The target was the Na+-translocating membrane potential-generating system MpsC domain-containing protein from Bacteria candidate phyla.

Target sequence: MMTKGQAEAKIGEIFVKYEKRDTGLGAAEVKAYFIKDAVYVRMKGVLTHQEKTLSETKDGRFEIKILRAKQLDISRGALVKEIEEALKAKVMSVHTDISGNTGDRVFVLVMDKIIDTGF

Starting minibinder sequence: QFDIDDLSREELEELAERYRAELARLRRAKREGGDPEDTAFSIEAFILFFRIVQAAERLAGDEDFAFFDIDDEDWELLAEFIEKAAERENQ

Co-folded model of the target and the binder:
């Protein structure tokens, strides 16, 4: 039986896996928390070298957001399926953004029920 | 039920103003020495924000959508609220 913190860490590692798949780099840090029916994940240090260069302008930061949205469209089904299997719950919506200024990427997944790994 | 994909530009701008109002409230709570532990507030602010960002992504290619850009201070504030509230629930 996993603790809540252990389950949160497992979810964070799933997100880092998809980050590595998409960029060849993982994240310098990941934190994941279950908060009622929401899953919050924050990854730090996710910008590629090319994205760091783009991030110096407002237009470049916007293009980073578009690129990451397109890559998520490709991977969303697989990512969501892994999260649903790990949590025994359905994902109702996925919300995400990336900051070209800080190099942080955040996900919030709204689930169909309160997440408690000690079920 | 309302699909954010159906919103007009004016409706998206109104949502952006609601996001900014929510962040102002969170900043005020922090300045007044309040603990940013209101998880329901913080999660709702994130969801509102991310709904606006998703709408902005559908409008990709439009010039001057700078009002969807999140500055560093806002990112850090939202993350701090969420992570502190979540850590207290784990204790």
């Amino acid at each position: 039986m996993m603790t809540k913190g252990q389950a949160e860490a497992k979810i964070g590692e799933i997100f880092v896996k998809y980050e590595k798949r998409d960029t060849g780099l993982g994240a310098a840090e990941v934190k994941a928390y279950f908060i009622k029916d929401a899953v919050y994940v924050r990854m730090k240090g996710v910008l590629t070298h090319q994205e760091k260069t783009l991030s110096e302008t407002k237009d470049g930061r916007f293009e980073i957001k578009i690129l990451r949205a397109k890559q998520l469209d490709i991977s969303r089904g697989a990512l969501v399926k892994e999260i649903e299997e790990a949590l025994k719950a359905k994902v109702m919506s996925v919300h995400t953004d990336i900051s070209g200024n800080t190099g942080d990427r955040v996900f919030v997944l709204v689930m169909d029920k309160i997440i408690d790994t000690g079920f | 039920q309302f699909d954010i994909d159906d919103l007009s530009r004016e409706e998206l701008e109104e949502l952006a103003e609601r996001y900014r109002a929510e962040l102002a409230r969170l900043r005020r709570a922090k300045r007044e020495g309040g603990d940013p532990e209101d998880t329901a507030f913080s999660i709702e602010a994130f969801i509102l924000f991310f709904r606006i960002v998703q709408a902005a992504e559908r409008l990709a290619g439009d010039e001057d959508f700078a009002f969807f850009d999140i500055d560093d201070e806002d990112w850090e504030l939202l993350a701090e609220f969420i992570e502190k509230a979540a850590e207290r629930e784990n204790q």

All structures and binding outcomes were predicted from modeled complexes of target and binder, not measured.

## Candidate 1: positions 51, 57 and 83

The starting binder, which served as the reference, received three mutations: arginine 51 to phenylalanine and glutamate 57 to aspartate in helix 2, and glutamate 83 to aspartate in helix 3. Arg51 had rested on target His95, and Glu57 on target Ala69. Glu83 had lain against target Tyr33 and Tyr40, hydrogen bonding to Tyr40 and forming a salt bridge with Arg42.

Given these mutations, the binder was predicted to bind worse. It could not be placed reliably on the target, so no new contacts were assigned. Aspartate may have been too short to reach the partners of Glu83, but the three effects could not be separated.

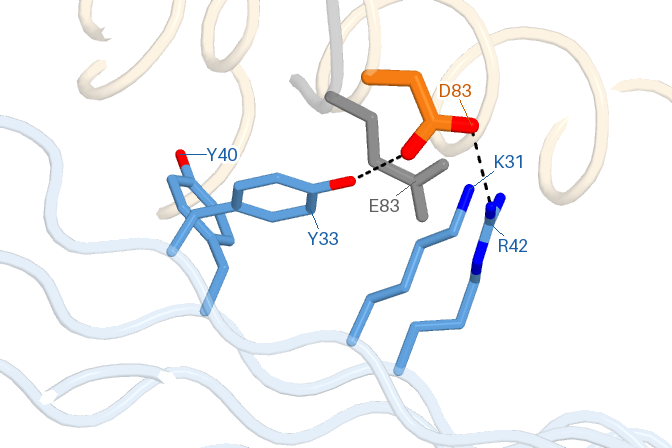
Binder glutamate 83 (gray) to aspartate (orange), with target Lys31, Tyr33, Tyr40 and Arg42 in blue. These views use one predicted model apiece and draw its polar contacts as dashes; only those that persist from model to model count as bonds in the text.

## Candidate 2: position 83

The single mutation of binder glutamate 83 to tryptophan replaced the acid that met target Tyr33, Tyr40 and Arg42. The predicted result was a poorer binder than the reference, with no dependable binding geometry. A bulky, neutral ring cannot form a salt bridge with Arg42, which probably contributed.

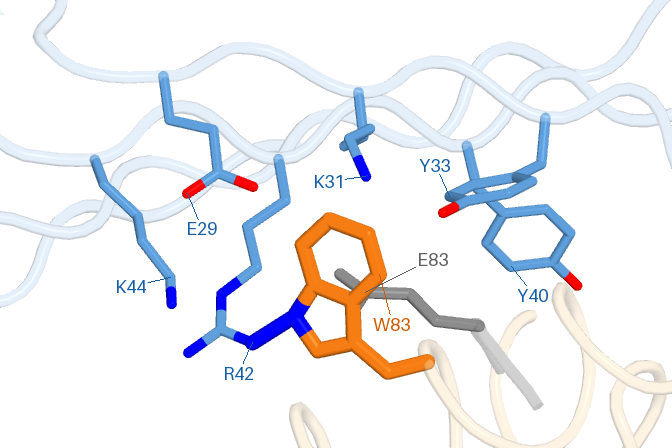
Binder glutamate 83 to tryptophan, with target residues including Lys31, Tyr33, Tyr40 and Arg42.

## Candidate 3: positions 49, 83 and 86

This binder combined phenylalanine 49 to leucine, glutamate 83 to tryptophan and alanine 86 to phenylalanine. Phe49, in helix 2, had touched target Asp97. Ala86, one turn from Glu83 and its tyrosine and arginine partners, had sat against target Tyr33 and Ile35.

When these mutations were introduced into the reference, predicted binding declined, and the modeled complex was too uncertain to interpret. Trp83 had already been unfavorable alone and might have accounted for the decline.

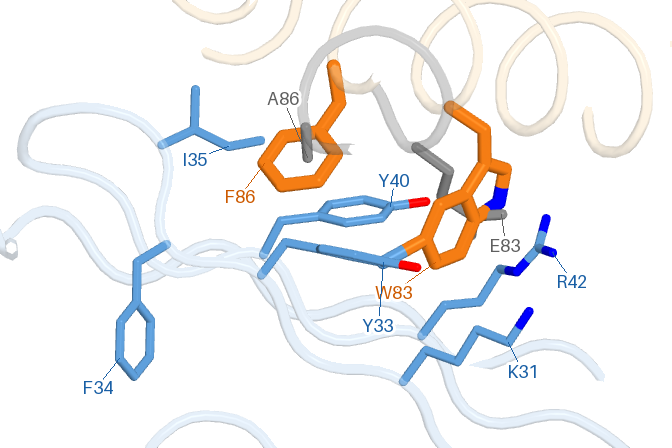
Binder glutamate 83 to tryptophan and alanine 86 to phenylalanine, with target residues including Tyr33, Ile35, Tyr40 and Arg42.

## Candidate 4: position 76

In binder helix 3, glutamate 76 to phenylalanine changed a residue that had only grazed target Arg42. Modeling placed the candidate below the reference and gave it no clear position on the target. The faint original contact did little to explain this, although an acid near Arg42 may have offered some attraction.

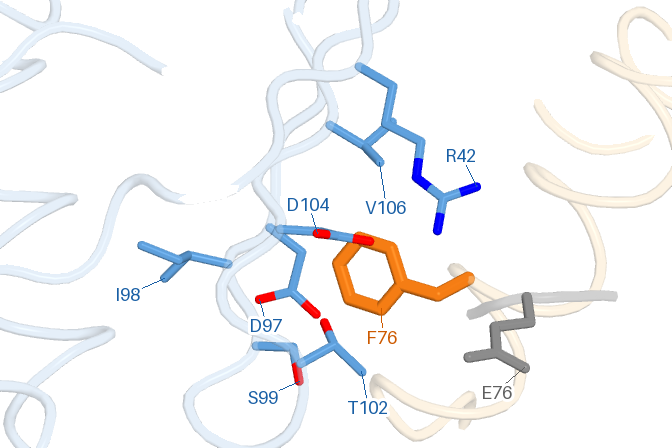
Binder glutamate 76 to phenylalanine, with target residues including Arg42, Ser99 and Asp104.

## Candidate 5: position 46

Phenylalanine 46 to isoleucine removed a ring in binder helix 2 that had lain against target Tyr40, Val106 and Val108. Predicted binding stayed about the same, and the mutation was not kept.

Ile46 only brushed the two valines, and binder Ile43 lost contact with target Ile35. A smaller side chain that remained hydrophobic was apparently adequate on this nonpolar part of the target's strands.

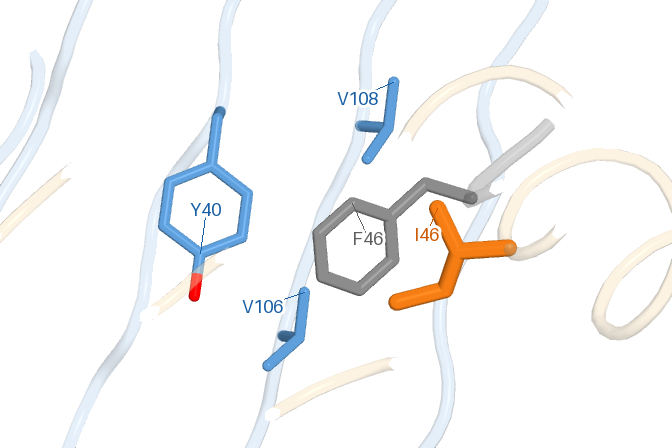
Binder phenylalanine 46 to isoleucine, with target Tyr40, Val106 and Val108.

## Candidate 6: positions 53, 72 and 89

The binder mutations were valine 53 to serine in helix 2, with aspartate 72 to glutamine and glutamate 89 to alanine in helix 3. On the target, Val53 had contacted Asp97, Asp72 had contacted the loop residue Asn101, and Glu89 had just reached Lys4.

The modeled interaction gained strength, and this candidate became the reference with all three mutations. Ser53 hydrogen bonded to target Asp97, Gln72 rested on target Thr102, and Ala89 made no lasting contact. Binder Asp69 gained a hydrogen bond to target Asn101, while binder Trp75 gained one to target Asp104 and touched Thr102. Binder Phe46 lost contact with target Val108, and binder Gln54 lost its hydrogen bond to the backbone of target Val94. A smaller residue beside Asp97 or a neutral one beside the loop could have helped, but no mutation was isolated.

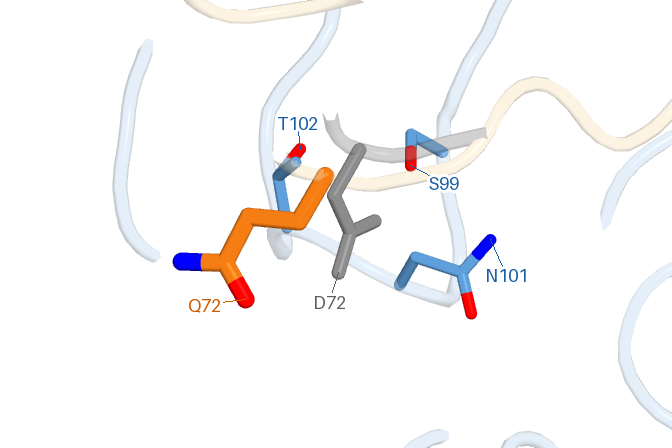
Binder aspartate 72 to glutamine, with target Ser99, Asn101 and Thr102.

## Candidate 7: positions 39, 83 and 86

The new reference received threonine 39 to methionine, glutamate 83 to phenylalanine and alanine 86 to valine. Thr39, in helix 2, had skimmed target Ile35, and Ala86 had met target Tyr33 and Ile35. In this reference, Glu83 paired with target Lys31 as well as Arg42 and retained its tyrosine contacts.

With these mutations, the binder was expected to bind far worse, and no credible bound arrangement emerged. Loss of the acid at 83 was a plausible cause, although the larger residues near Ile35 might also have interfered.

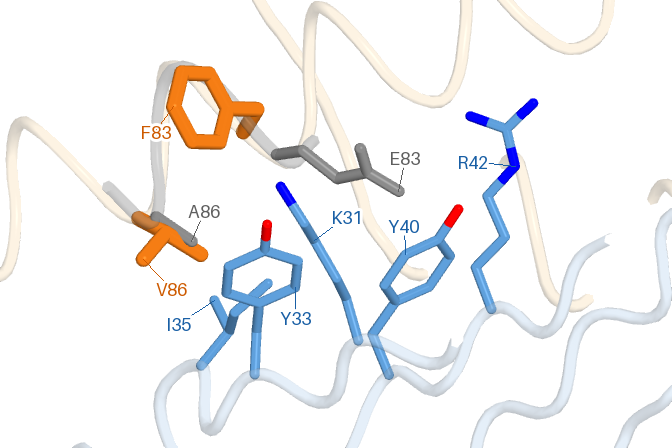
Binder glutamate 83 to phenylalanine and alanine 86 to valine, with target Lys31, Tyr33, Ile35, Tyr40 and Arg42.

## Candidate 8: position 70

Isoleucine 70 to proline altered a binder loop residue whose backbone had hydrogen bonded to target Asn101. The prediction was a binder on par with the reference, which was retained.

Pro70 had no persistent target contact. Binder Asp69 lost its links to target Arg61 and Asn101, and binder Ser53 its hydrogen bond to target Asp97, while binder Phe50 gained contact with target Val108. Proline restricts the backbone and may have reshaped the loop. Either the lost polar contacts mattered little or the added packing offset them.

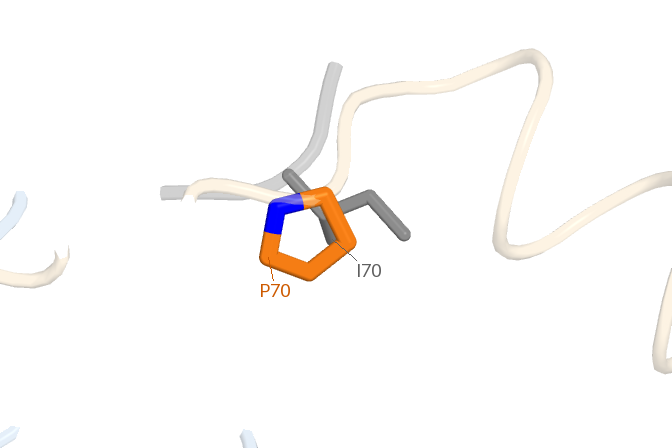
Binder isoleucine 70 to proline, with no target residue near enough to be drawn.

## Candidate 9: position 83

Glutamate 83 to lysine reversed the charge of the binder residue that bridged target Lys31 and Arg42. When this mutation entered the reference, computed binding declined sharply, and the binder's placement became uncertain. Repulsion between lysine and those positively charged target residues was the likely reason.

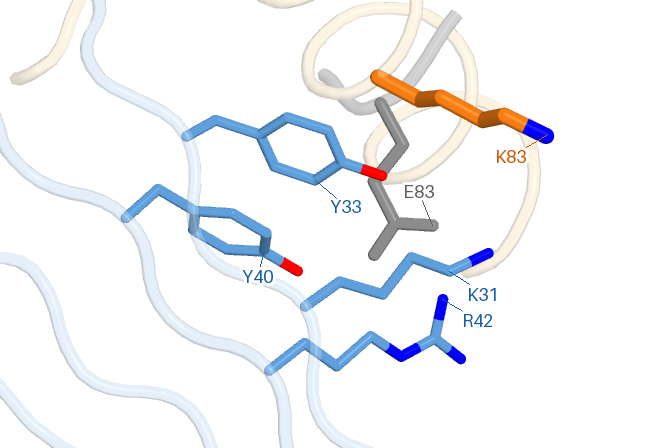
Binder glutamate 83 to lysine, with target Lys31, Tyr33, Tyr40 and Arg42.

## Candidate 10: positions 69, 79 and 83

This binder carried aspartate 69 to isoleucine, alanine 79 to tyrosine and glutamate 83 to aspartate. From the loop, Asp69 had formed a salt bridge with target Arg61 and a hydrogen bond with Asn101. In helix 3, Ala79 had sat against target Arg42, a partner of Glu83.

Modeling put the candidate far below the reference and yielded no trustworthy complex. A lost loop charge, crowding at Arg42 and a shortened acid were all possible causes. Asp83 had again appeared only alongside other mutations, so its own effect remained unknown.

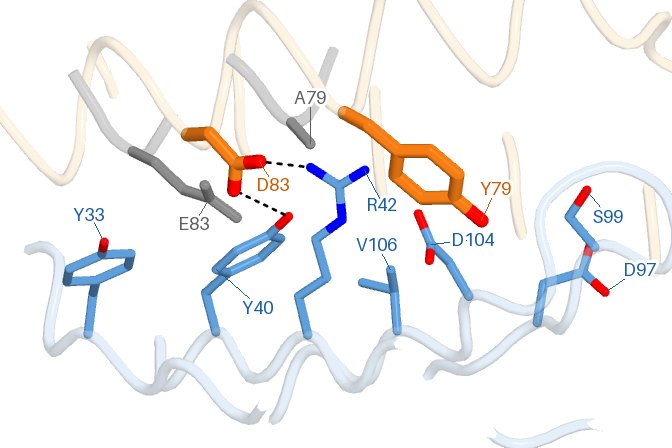
Binder glutamate 83 to aspartate and alanine 79 to tyrosine, with target residues including Tyr33, Tyr40, Arg42 and Asp104.

## Candidate 11: position 43

In binder helix 2, isoleucine 43 to arginine replaced a side chain nestled against target Ile35 and Val108. Predicted binding went down steeply, and the new contacts could not be established. A long, charged side chain was probably costly to bury among these hydrophobic residues.

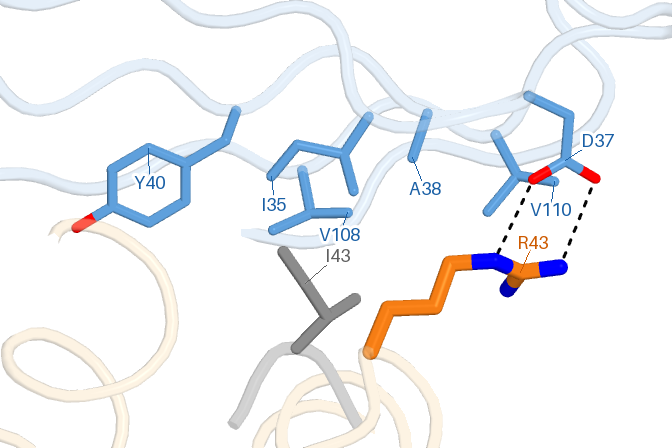
Binder isoleucine 43 to arginine, with target residues including Ile35, Tyr40, Val108 and Val110.

## Candidate 12: position 51

Arginine 51 to tyrosine changed a binder residue in helix 2 that had made only slight contact with target His95. The modeled interaction lost much of its strength against the reference, and no well-defined complex was obtained. So light a contact did not explain so large a loss. Candidate 1 had also fared worse with an aromatic residue here, although among other mutations.

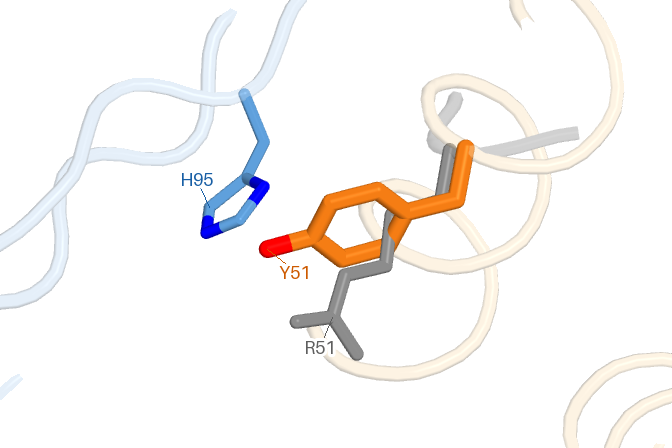
Binder arginine 51 to tyrosine, with the variant laid onto the earlier design's pose beside target His95.

## Candidate 13: position 69

Aspartate 69 to glutamate lengthened the binder loop acid that engaged target Arg61 and Asn101. Given this mutation, the binder was predicted to bind better, and it became the reference.

Glu69 kept the salt bridge and hydrogen bond and also lay against Arg61. The extra methylene group probably allowed a closer fit without sacrificing charge. Elsewhere, binder Glu76 lost a salt bridge with target Arg42 but also moved away from the like charge of target Asp104.

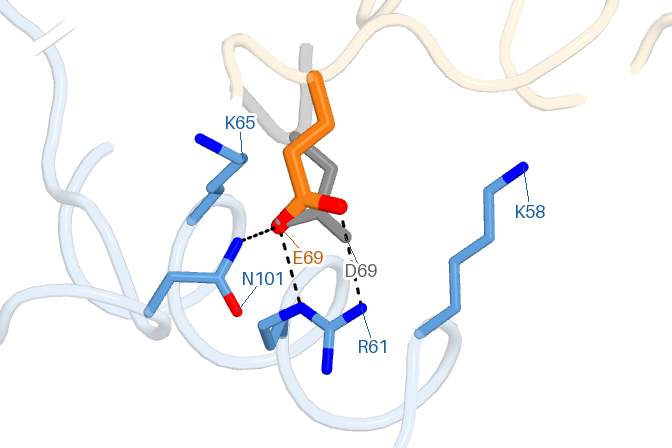
Binder aspartate 69 to glutamate, with target Lys58, Arg61, Lys65 and Asn101.

## Candidate 14: position 72

Glutamine 72 to glutamate put a negative charge on the binder side chain that had rested on target Thr102. The predicted result was a much poorer binder than the reference.

Glu72 found no stable partner. Contacts also disappeared between binder Phe67 and target Lys58, binder Glu69 and target Arg61 (the packing), and binder Trp75 and target Thr102. Because glutamine and glutamate are nearly the same size, charge was the probable cause.

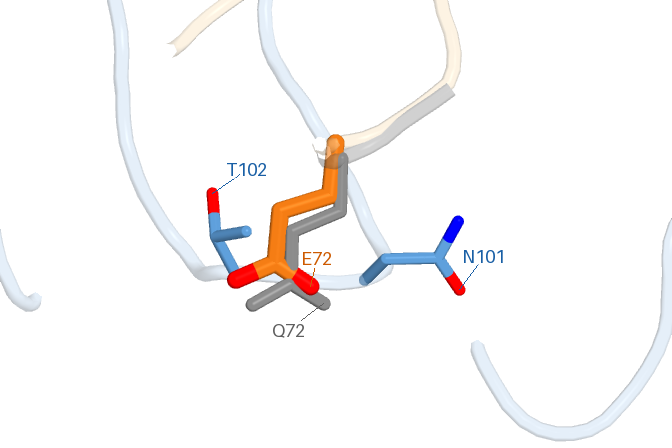
Binder glutamine 72 to glutamate, with target Asn101 and Thr102.

## Candidate 15: position 53

Serine 53 to glycine removed a side chain in binder helix 2 that by then scarcely reached target Asp97. When it was introduced, predicted binding improved greatly, and the candidate became the reference.

Gly53 itself made no consistent contact. Binder Arg51 settled against target His95 and binder Phe65 against target Phe62, while binder Phe49 left target Asp97 and binder Phe67 left target Lys58 and Phe62. Glycine usually destabilizes helices, but here the freed space may have let the binder seat better. The hydroxyl of Ser53 appeared dispensable.

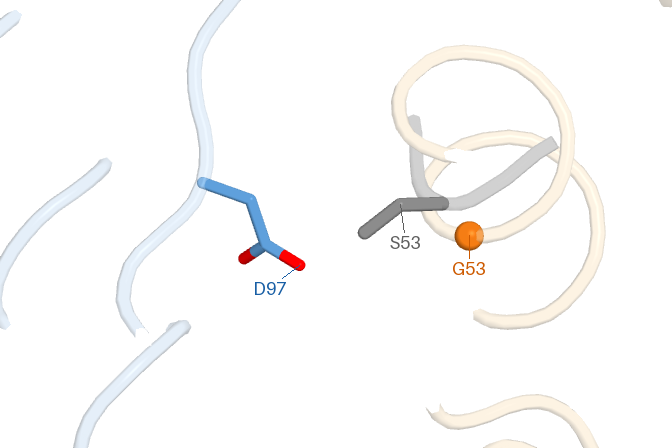
Binder serine 53 to glycine, with target Asp97.

## Candidate 16: position 50

Phenylalanine 50 to leucine replaced a ring in binder helix 2 that had covered target His95, Thr96, Asp97 and Val106. Modeling placed this candidate well below the reference.

Leu50 touched target His95, Val106 and Val108 but no longer Thr96 or Asp97. Binder Ile43 and Phe46 also reached Val108, and binder Glu44 paired with target Lys36. However, binder Phe65, Glu69 and Trp75 lost their packing against target Phe62, Arg61 and Thr102, respectively. The broad, flat ring may have held the binder in a position that leucine could not maintain.

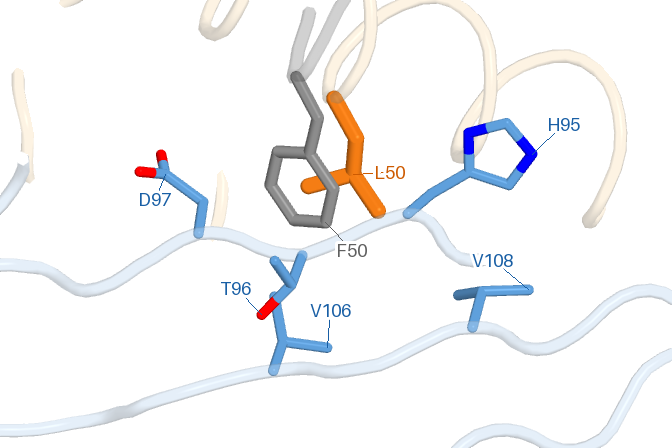
Binder phenylalanine 50 to leucine, with target His95, Thr96, Asp97, Val106 and Val108.

## Candidate 17: position 72

Glutamine 72 to glutamate was next applied to the Gly53 reference, in which binder Gln72 still contacted target Thr102. The computed interaction was far weaker than that of the reference.

This time Glu72 hydrogen bonded to target Ser99 and Asn101 and lay against the latter, and binder Asn90 reached target Lys4. Yet binder Phe65, Glu69 and Trp75 lost the same packing as in candidate 16. The new hydrogen bonds apparently did not repay the cost of a charge beside this loop.

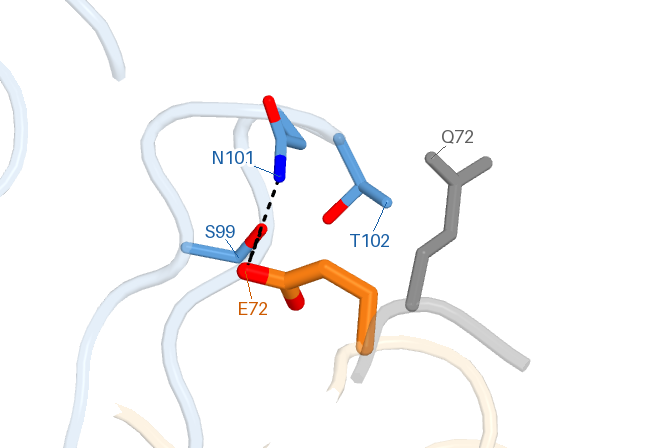
Binder glutamine 72 to glutamate, with target Ser99, Asn101 and Thr102.

## Candidate 18: position 46

Phenylalanine 46 to histidine altered the binder ring that sat against target Tyr40 and Val106. Predicted binding went down markedly.

His46 kept only a glancing contact with Val106, and binder Ile43 parted from target Tyr40. Binder Glu76 regained its salt bridge with target Arg42, along with its proximity to the like-charged Asp104. Since isoleucine had been tolerated here in the starting binder, histidine's polarity was a likelier cause than its smaller size.

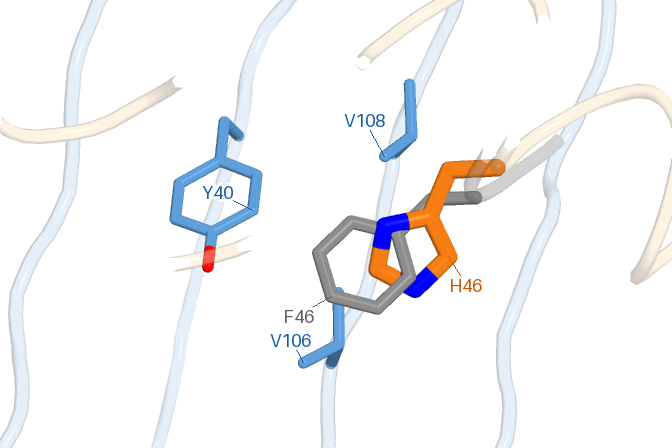
Binder phenylalanine 46 to histidine, with target Tyr40, Val106 and Val108.

## The final design and what the predictions favored

Candidate 15 was the best design overall and was predicted, with a confidently modeled interface, to bind far better than the starting binder. It carried valine 53 to glycine, aspartate 69 to glutamate, aspartate 72 to glutamine and glutamate 89 to alanine.

Final sequence: QFDIDDLSREELEELAERYRAELARLRRAKREGGDPEDTAFSIEAFILFFRIGQAAERLAGDEDFAFFEIDQEDWELLAEFIEKAAERANQ

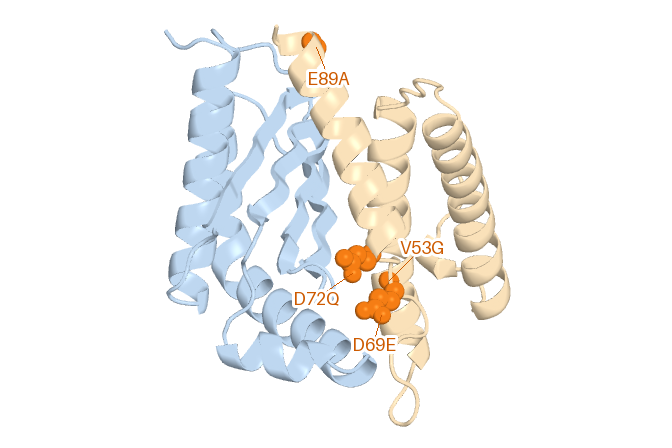
The final complex, with the target in pale blue, the binder in pale orange and side chains that differ from the start as orange spheres.

The predictions favored a hydrophobic face on binder helix 2 against the target's strands: isoleucine at 43, phenylalanine or isoleucine at 46, and phenylalanine at 50, spanning target His95 to Asp97. Arginine was preferred at 51 for unclear reasons, and glycine at 53. In the binder loop, glutamate at 69 suited target Arg61 better than aspartate did.

In helix 3, they favored neutral glutamine at 72 beside target Thr102, and glutamate at 83 to engage target Lys31, Arg42 and Tyr40. Every candidate that replaced Glu83 was predicted to bind worse. Binder Trp75 made broad contact around target Asp97 and Asp104 but was never mutated, so its importance was only inferred.

The predictions disfavored arginine at binder position 43, a polar ring at 46, leucine at 50, tyrosine at 51, a negative charge at 72, phenylalanine at 76, and aromatic or positively charged residues at 83.